The target was a helix-turn-helix transcriptional regulator from Bacillales: MYKVGKCLLLDLLNKRRMTQNDLAIELGVSRQRVNALVHNRAVMSFETALNISKILHCDMEELYEVVEVSSE

The starting binder was a nanobody: QVQLQESGGGLVQPGGSLRLSCTASESNRYIRIIGWYRQISGKERELVARIGIEFGATDYSDSVKGRFTITRDNTKNTVYLQMNSLKRGDTAVYYCNALLVKDDRSSNIWGQGTQVTVSS

Backbone model:
């Protein structure tokens, strides 16, 4: 079983020299919305993750640490 | 190489209007955000307005909300800043800025600046 862990947006944005506000403008959402994603106060929808991955030229799985948990 | 050309600055009375334009030197698919910053004499450069190319989302500083409007020409690499109800505190050099993103790299391109003077 897999779960999403830490959101990696801040590191990805820093590599690209983009601010959270830059991403908010490209997504068409508020700065507060992006800040919530960066701090794990909200989890991305599939559509949001897809759009962010296209904007940042990365895979959607790069947006989060992926944690394997025991499953039955 | 993308270059930005501003125009439309000048002298205007308080309460007046001006329209700035900024044109990119070439069609460039890597331009993601374009807009305006200003530098009031003796202060740091500050955001005025920006517009995202993909969704048309806008970002305004609190000091210009309701008075300034940024728009984009659908057929050209041009954005306009309509400045209404101008105040003496709007006197500044206005700079066009574009955020370019190619692959996993970004850069900011700046224009030369255009002077806006609001005086009695």
């Amino acid at each position: 079983m897999y779960k999403v862990g830490k959101c990696l947006l801040l590191d990805l944005l820093n590599k690209r020299r983009m601010t959270q506000n830059d991403l908010a403008i490209e997504l068409g959402v508020s700065r507060q919305r992006v800040n919530a994603l960066v701090h794990n106060r909200a989890v991305m929808s599939f559509e949001t993750a897809l759009n962010i991955s296209k904007i940042l030229h990365c895979d959607m799985e790069e947006l989060y640490e992926v944690v394997e948990v025991s499953s039955e | 190489q993308v270059q930005l050309q501003e125009s439309g600055g000048g002298l205007v009375q308080p309460g007046g209007s001006l329209r700035l334009s900024c044109t990119a030197s070439e069609s460039n698919r890597y331009i993601r955000i374009i807009g305006w910053y200003r530098q009031i004499s003796g202060k740091e450069r500050e955001l005025v307005a920006r517009i995202g190319i993909e969704f048309g989302a806008t970002d305004y500083s609190d000091s210009v909300k309701g008075r300034f409007t940024i728009t984009r020409d659908n057929t050209k690499n041009t954005v306009y800043l309509q400045m209404n109800s101008l105040k003496r505190g709007d006197t500044a050099v206005y700079y066009c800025n574009a955020l370019l993103v190619k692959d996993d790299r970004s850069s900011n391109i700046w224009g030369q600046g255009t002077q806006v003077t609001v005086s009695s």

The site examined spans the target's Lys15 to Arg31 and Ile55 to Cys58, a mix of helix and loop. Nanobody residues are numbered sequentially, and CDR1 to CDR3 are its binding loops. All structures and outcomes came from comparing computed models, not from measurement. Each mutant was built on the incumbent, the best design so far. The first incumbent was the starting nanobody, which had no reliably predicted position on the target.

## Mutant 1: positions 33 and 105

The replacements were isoleucine 33 to phenylalanine in CDR1 and arginine 105 to glutamine in CDR3. Neither old residue had known partners. The mutant ranked worse, and its placement remained too uncertain to explain why.

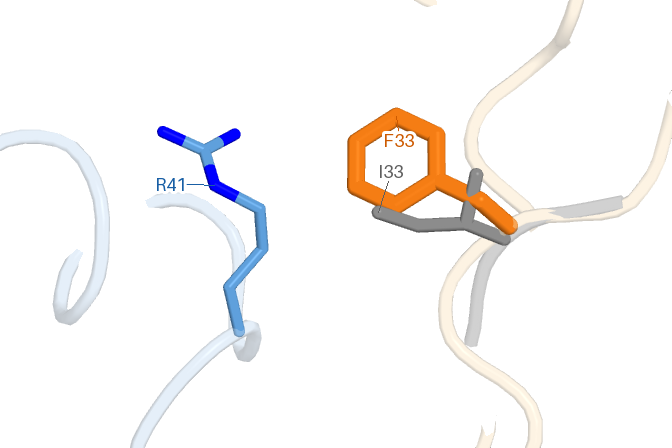
Isoleucine 33 to phenylalanine with target Arg41, the old binder overlaid on the new pose (old side chain gray, new orange, target blue). Throughout, dashed lines are the polar contacts of just the one model drawn; the text goes by what most predictions agree on, which may be fewer bonds.

## Mutant 2: positions 104 and 105

In CDR3, still without defined contacts, aspartate 104 went to glutamine and arginine 105 to aspartate. This ranked far better and became the incumbent.

A well-defined complex appeared. Gln104 lay against target Arg16 and His57 and hydrogen-bonded to the histidine's backbone, while Asp105 formed a salt bridge with target Arg17. An acid probably suited this basic stretch better than an arginine, though the two replacements share the credit.

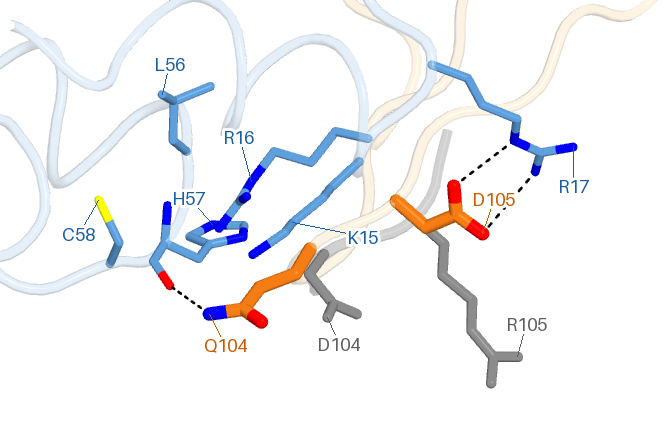
Aspartate 104 to glutamine and arginine 105 to aspartate, with target Arg16, Arg17 and His57.

## Mutant 3: positions 33 and 57

Isoleucine 33 to phenylalanine was paired with alanine 57 to serine in CDR2. Ile33 had rested against target Asp22, Ile25 and Glu26, and Ala57 had grazed target Ile25 and Gly28. The pair was computed to be highly unfavorable, leaving no dependable pose. A rigid ring may have crowded the helix, or serine may have been too polar beside it.

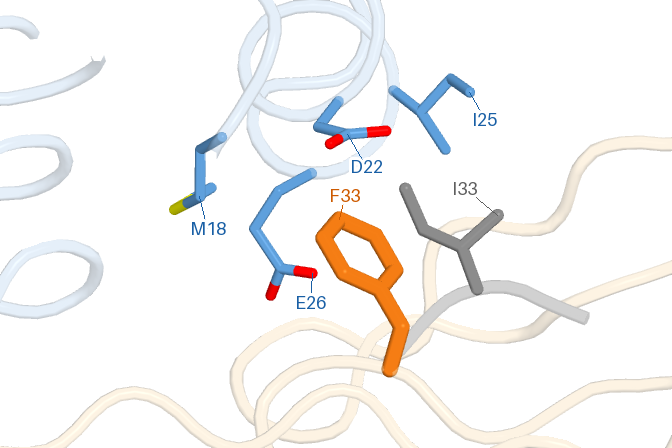
Isoleucine 33 to phenylalanine, with target Asp22, Ile25 and Glu26.

## Mutant 4: positions 59 and 99

Aspartate 59 to leucine in CDR2 came with leucine 99 to isoleucine in CDR3. Asp59 had hydrogen-bonded to target Asn21, touched Ile25 and formed a salt bridge with Arg31. Leu99 had leaned on target Asp22. The mutant ranked far worse and could not be placed reliably. Leucine's side chain offers neither charge nor hydrogen bonds, a likely cost at position 59.

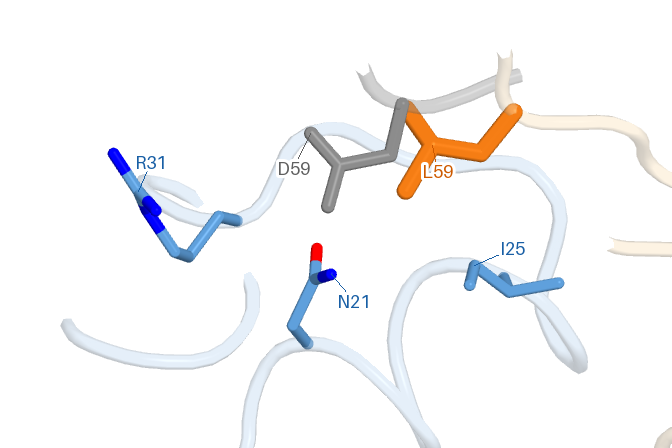
Aspartate 59 to leucine, with target Asn21, Ile25 and Arg31.

## Mutant 5: positions 52 and 104

Next came glycine 52 to leucine in CDR2 and glutamine 104 to tyrosine. Gly52 had brushed target Ile25, and Gln104 had engaged target Arg16 and His57. The result was strongly unfavorable, with the computed docking now uncertain. Leucine may have lacked room, and tyrosine may have been unable to copy glutamine's hydrogen bond.

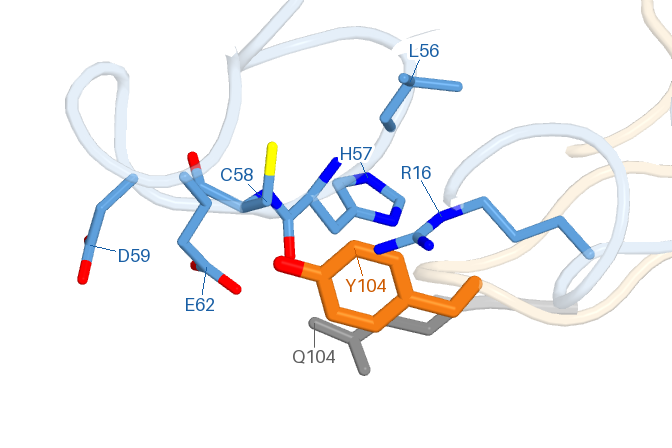
Glutamine 104 to tyrosine, overlaid on the earlier pose, with target Arg16, Leu56 and His57.

## Mutant 6: positions 99 and 101

Leucine 99 to valine and valine 101 to proline altered the CDR3 residues touching target Asp22 and Met18, respectively. This ranked far worse, and no clear complex emerged. Valine has less reach than leucine and proline restricts the backbone, so either could have disturbed the loop's fit.

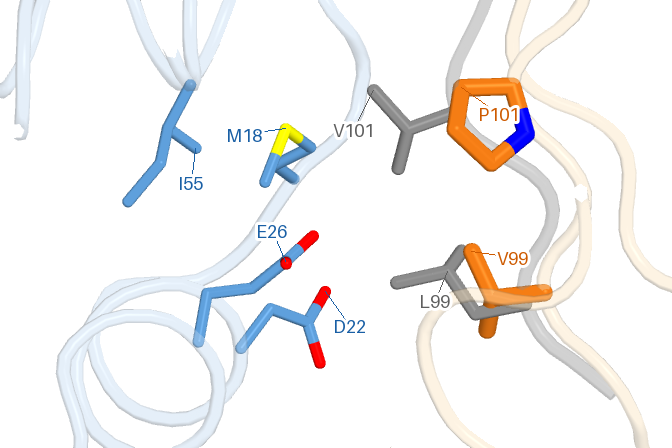
Valine 101 to proline and leucine 99 to valine, overlaid on the earlier pose, with target Met18 and Asp22.

## Mutant 7: positions 59 and 102

Aspartate 59 to leucine returned, with lysine 102 to tyrosine in CDR3. Asp59 had met target Asn21, Ile25 and Arg31, whereas Lys102 had no consistent partner. Ranking far worse, the mutant lost its defined orientation. Suspicion fell on the missing aspartate, as in mutant 4, although its replacement was not tested alone.

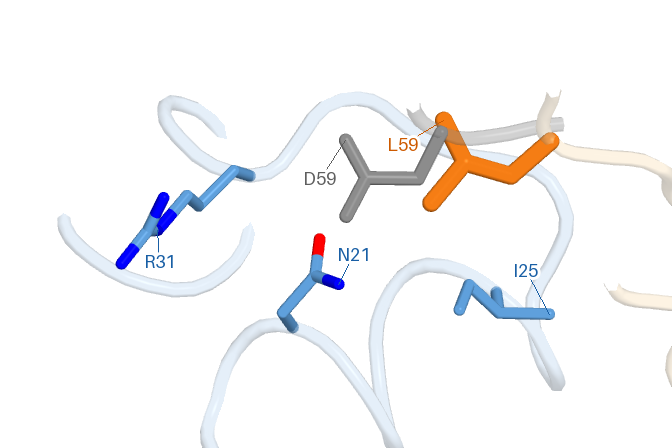
Aspartate 59 to leucine, with target Asn21, Ile25 and Arg31.

## Mutant 8: positions 32 and 55

Arginine 32 to aspartate in CDR1 accompanied phenylalanine 55 to tryptophan in CDR2. Arg32 had lain along target Glu26 in a salt bridge, and Phe55 had touched target Glu26 and Leu27. The combination was computed to be very unfavorable and gave no trustworthy pose. Aspartate would be expected to repel the glutamate, and tryptophan may have been too bulky.

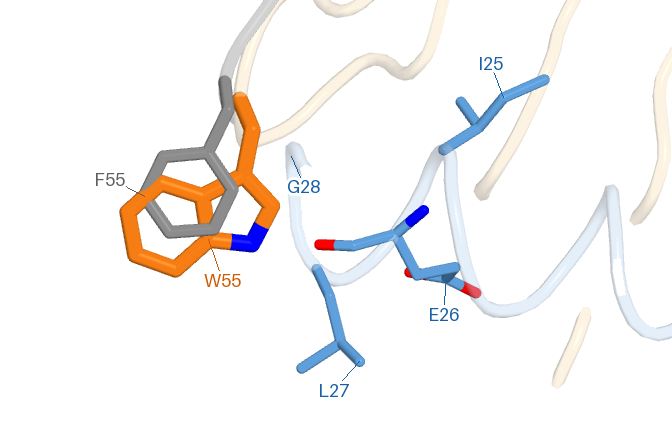
Phenylalanine 55 to tryptophan, overlaid on the earlier pose, with target Glu26 and Leu27.

## Mutant 9: positions 55 and 106

Here phenylalanine 55 went to tyrosine and serine 106, in CDR3, to glutamine. Phe55 had sat against target Glu26 and Leu27. Ser106 had hydrogen-bonded with target Arg16 and Arg17 through both its side chain and its backbone. The mutant ranked far worse, with its position unresolved. Such bonds need a close approach, which the longer glutamine may have prevented.

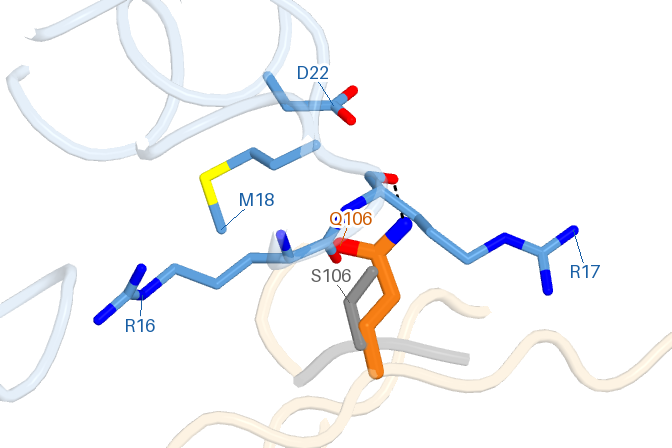
Serine 106 to glutamine, with target Arg16, Arg17 and Met18.

## Mutant 10: positions 99 and 106

Leucine 99 to phenylalanine changed the neighbor of target Asp22, and serine 106 to aspartate changed the hydrogen-bonding partner of target Arg16 and Arg17. This too ranked far worse, without a settled complex. An acid near arginines sounds attractive, but the serine's hydroxyl had bonded to their backbone, and aspartate cannot donate such a bond. The added ring may also have fit poorly.

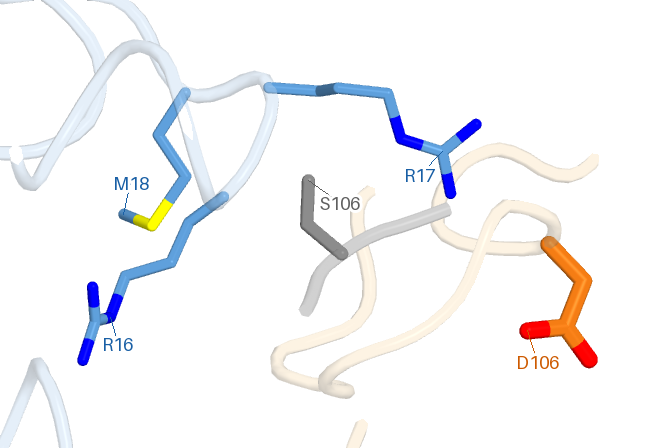
Serine 106 to aspartate, overlaid on the earlier pose, with target Arg16, Arg17 and Met18.

## Mutant 11: positions 99 and 106

The same sites, facing target Asp22 and the Arg16–Arg17 pair, received leucine 99 to aspartate and serine 106 to threonine. The computed effect was heavily unfavorable, and the docking became unreliable. Asp99 would have put like charges together. Threonine kept a hydroxyl, but its extra methyl may have been awkward.

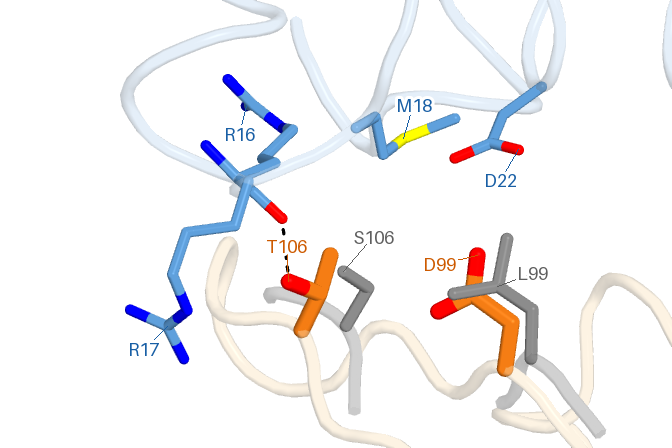
Serine 106 to threonine and leucine 99 to aspartate, with target Arg16, Arg17 and Asp22.

## Mutant 12: positions 32 and 52

Arginine 32 to lysine joined glycine 52 to glutamate. The old residues had formed a salt bridge with target Glu26 and skimmed target Ile25, respectively. The mutant ranked far worse and found no convincing placement. Lysine kept the charge without arginine's broad, flat tip, while glutamate added bulk and possibly repulsion near an acidic helix.

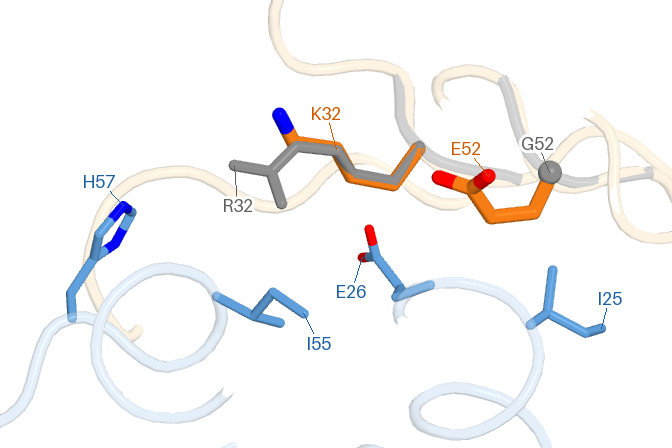
Arginine 32 to lysine and glycine 52 to glutamate, overlaid on the earlier pose, with target Ile25 and Glu26.

## Mutant 13: positions 32 and 99

Arginine 32 to leucine and leucine 99 to methionine replaced the partners of target Glu26 and Asp22. They were computed to be very unfavorable, leaving the pose in doubt. Leucine could not keep the salt bridge, which may have mattered more than the milder replacement at 99.

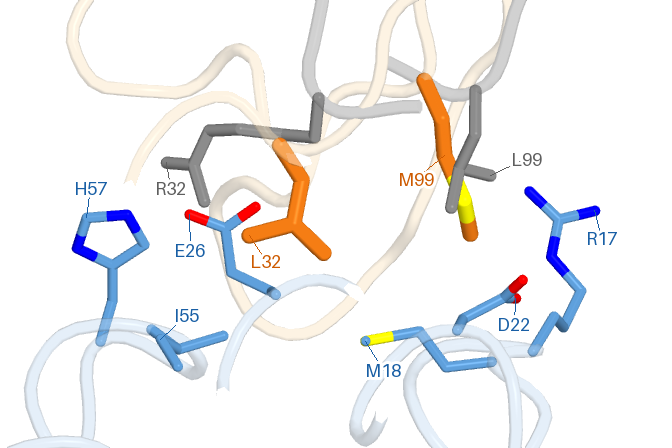
Arginine 32 to leucine and leucine 99 to methionine, with target Asp22 and Glu26.

## Mutant 14: positions 32 and 50

Arginine 32 to lysine was retried with arginine 50 to phenylalanine in CDR2. Arg32 had paired with target Glu26, while Arg50 had a salt bridge to target Asp22 and rested on Ile25. The mutant ranked far worse, again with no firm placement. Altering both arginines probably left the helix's acids poorly matched.

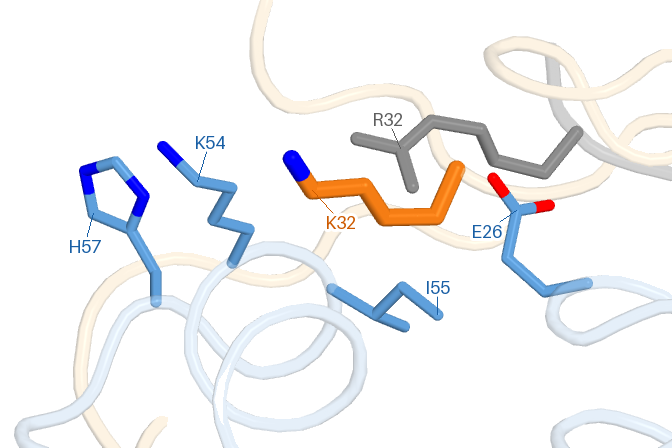
Arginine 32 to lysine, with target Glu26, Lys54, Ile55 and His57.

## Mutant 15: positions 34 and 101

Isoleucine 34 to methionine in CDR1 came with valine 101 to isoleucine. Ile34 had no regular target contact, and Val101 had touched target Met18. This ranked better and took over as the incumbent.

Ile101 kept target Met18 and also reached Glu26, suggesting that its extra carbon filled a gap. Met34 stayed out of contact, though an indirect contribution was possible. Elsewhere, the binder's Ala57 settled against target Ile25, and its Phe55 lost contact with target Leu27.

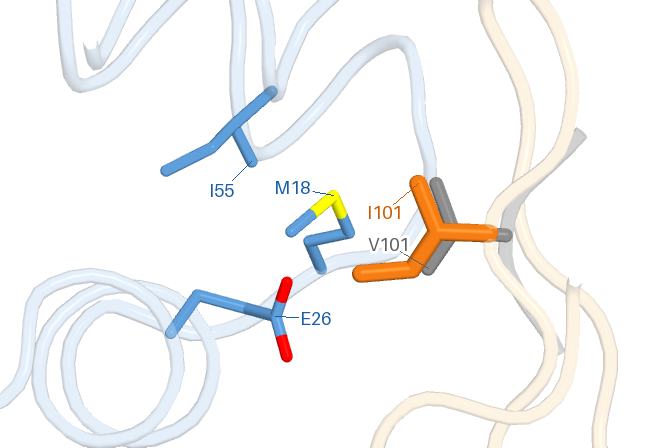
Valine 101 to isoleucine, with target Met18, Glu26 and Ile55.

## Mutant 16: positions 59 and 103

The replacements were aspartate 59 to tyrosine and, in CDR3, aspartate 103 to isoleucine. Asp59 had bonded with target Asn21 and Arg31, while Asp103 had only grazed target Leu56 and His57. The pair ranked far worse, and the predicted arrangement became unclear. Like leucine, tyrosine could not supply the salt bridge at 59, a plausible cause.

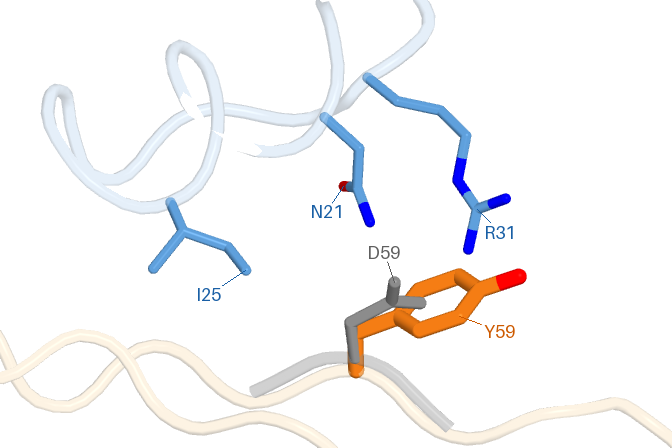
Aspartate 59 to tyrosine, overlaid on the earlier pose, with target Asn21, Ile25 and Arg31.

## Mutant 17: positions 99 and 101

Leucine 99 to aspartate was combined with isoleucine 101 to leucine. Leu99 had met target Asp22, and Ile101 had met target Met18 and Glu26. The outcome was computed to be strongly unfavorable, with no dependable docking. Repulsion at 99 was again a candidate, so the result said little about leucine at 101.

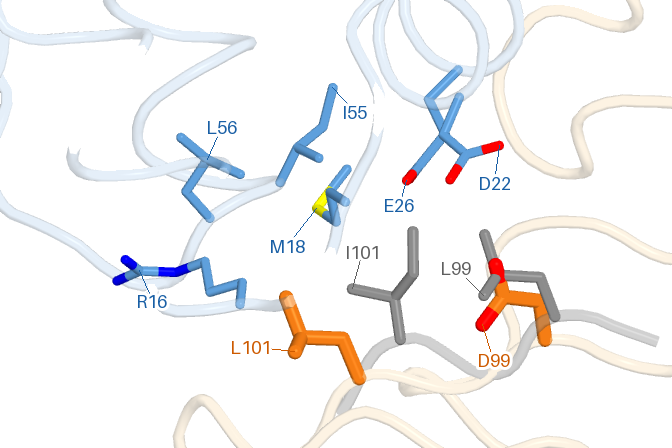
Isoleucine 101 to leucine and leucine 99 to aspartate, with target Met18, Asp22 and Glu26.

## Mutant 18: positions 30 and 55

Tyrosine 30 to aspartate in CDR1 went with phenylalanine 55 to valine. Tyr30 had no lasting target contact, and Phe55 by now only brushed target Glu26. The mutant ranked far better, becoming the new incumbent.

Asp30 made no consistent contact, Val55 lightly met target Ile25, Glu26 and Gly28, and the binder's Asp59 regained contact with target Ile25. A smaller residue at 55 may have let CDR2 sit more snugly, consistent with the poor showing of larger rings there. Still, these contacts hardly explained so large a gain, and neither replacement was isolated.

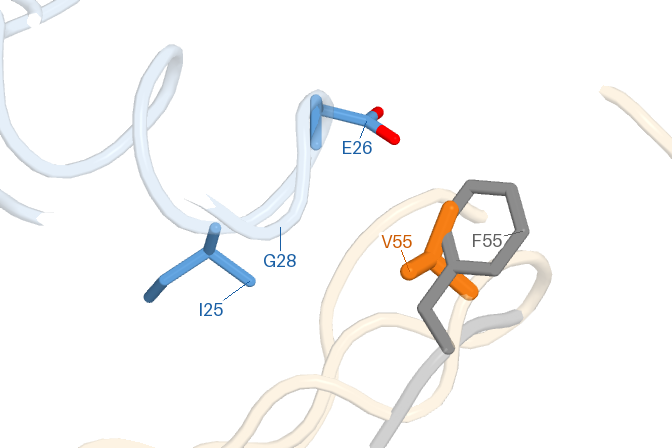
Phenylalanine 55 to valine, with target Ile25, Glu26 and Gly28.

## Mutant 19: positions 101 and 105

Isoleucine 101 to threonine was paired with aspartate 105 to asparagine. Ile101 had nestled against target Met18 and Glu26, and Asp105 had held the salt bridge to target Arg17. This ranked worse, so the incumbent stayed.

Thr101 only grazed target Glu26, Ile55 and His57, and Asn105 only skimmed target Lys15 and Arg16. The binder's Ser106 also lost its hydrogen bond to the backbone of target Arg17. Giving up both nonpolar bulk and charge probably loosened CDR3.

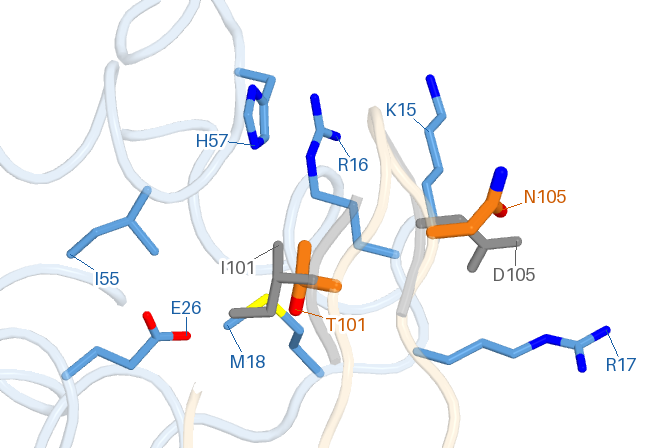
Isoleucine 101 to threonine and aspartate 105 to asparagine, with target Arg17, Met18 and Glu26.

## What this target wants

The best design was mutant 18: QVQLQESGGGLVQPGGSLRLSCTASESNRDIRIMGWYRQISGKERELVARIGIEVGATDYSDSVKGRFTITRDNTKNTVYLQMNSLKRGDTAVYYCNALLIKDQDSSNIWGQGTQVTVSS

It carried Asp30, Met34, Val55, Ile101, Gln104 and Asp105, ranked far better than the start and had a confidently predicted interface.

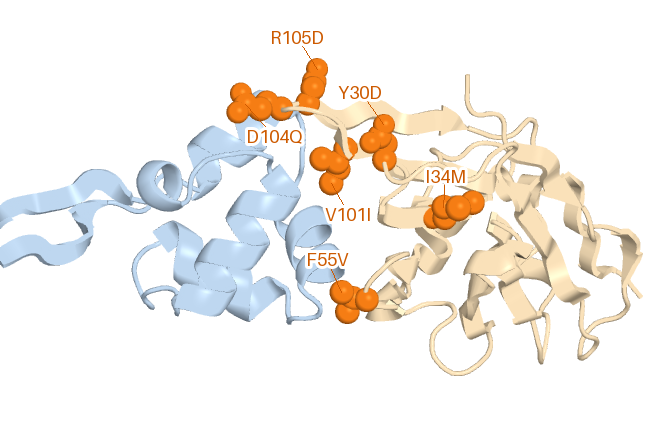
The final complex, target pale blue and binder pale orange, with side chains that differ from the start as orange spheres.

The predictions favored matching charges patch by patch. The binder's Arg32 and Arg50 faced target Glu26 and Asp22, while its Asp59 and Asp105 faced target Arg31 and Arg17. Between these, modest nonpolar side chains did the packing: Ile33 and Ala57 against target Ile25, Leu99 against target Asp22, and Ile101 against target Met18 and Glu26. In CDR3, Gln104 and the backbone of Asp103 hydrogen-bonded to target His57, and a small Ser106 bonded closely with target Arg16 and Arg17.

The predictions disfavored removing those charges, placing an acid at binder position 32 or 99, and enlarging residue 33, 52, 55 or 106. Every mutant that replaced Leu99 also ranked far worse. Because all replacements came in pairs, these preferences remain inferences, best supported where a pattern recurred with different partners.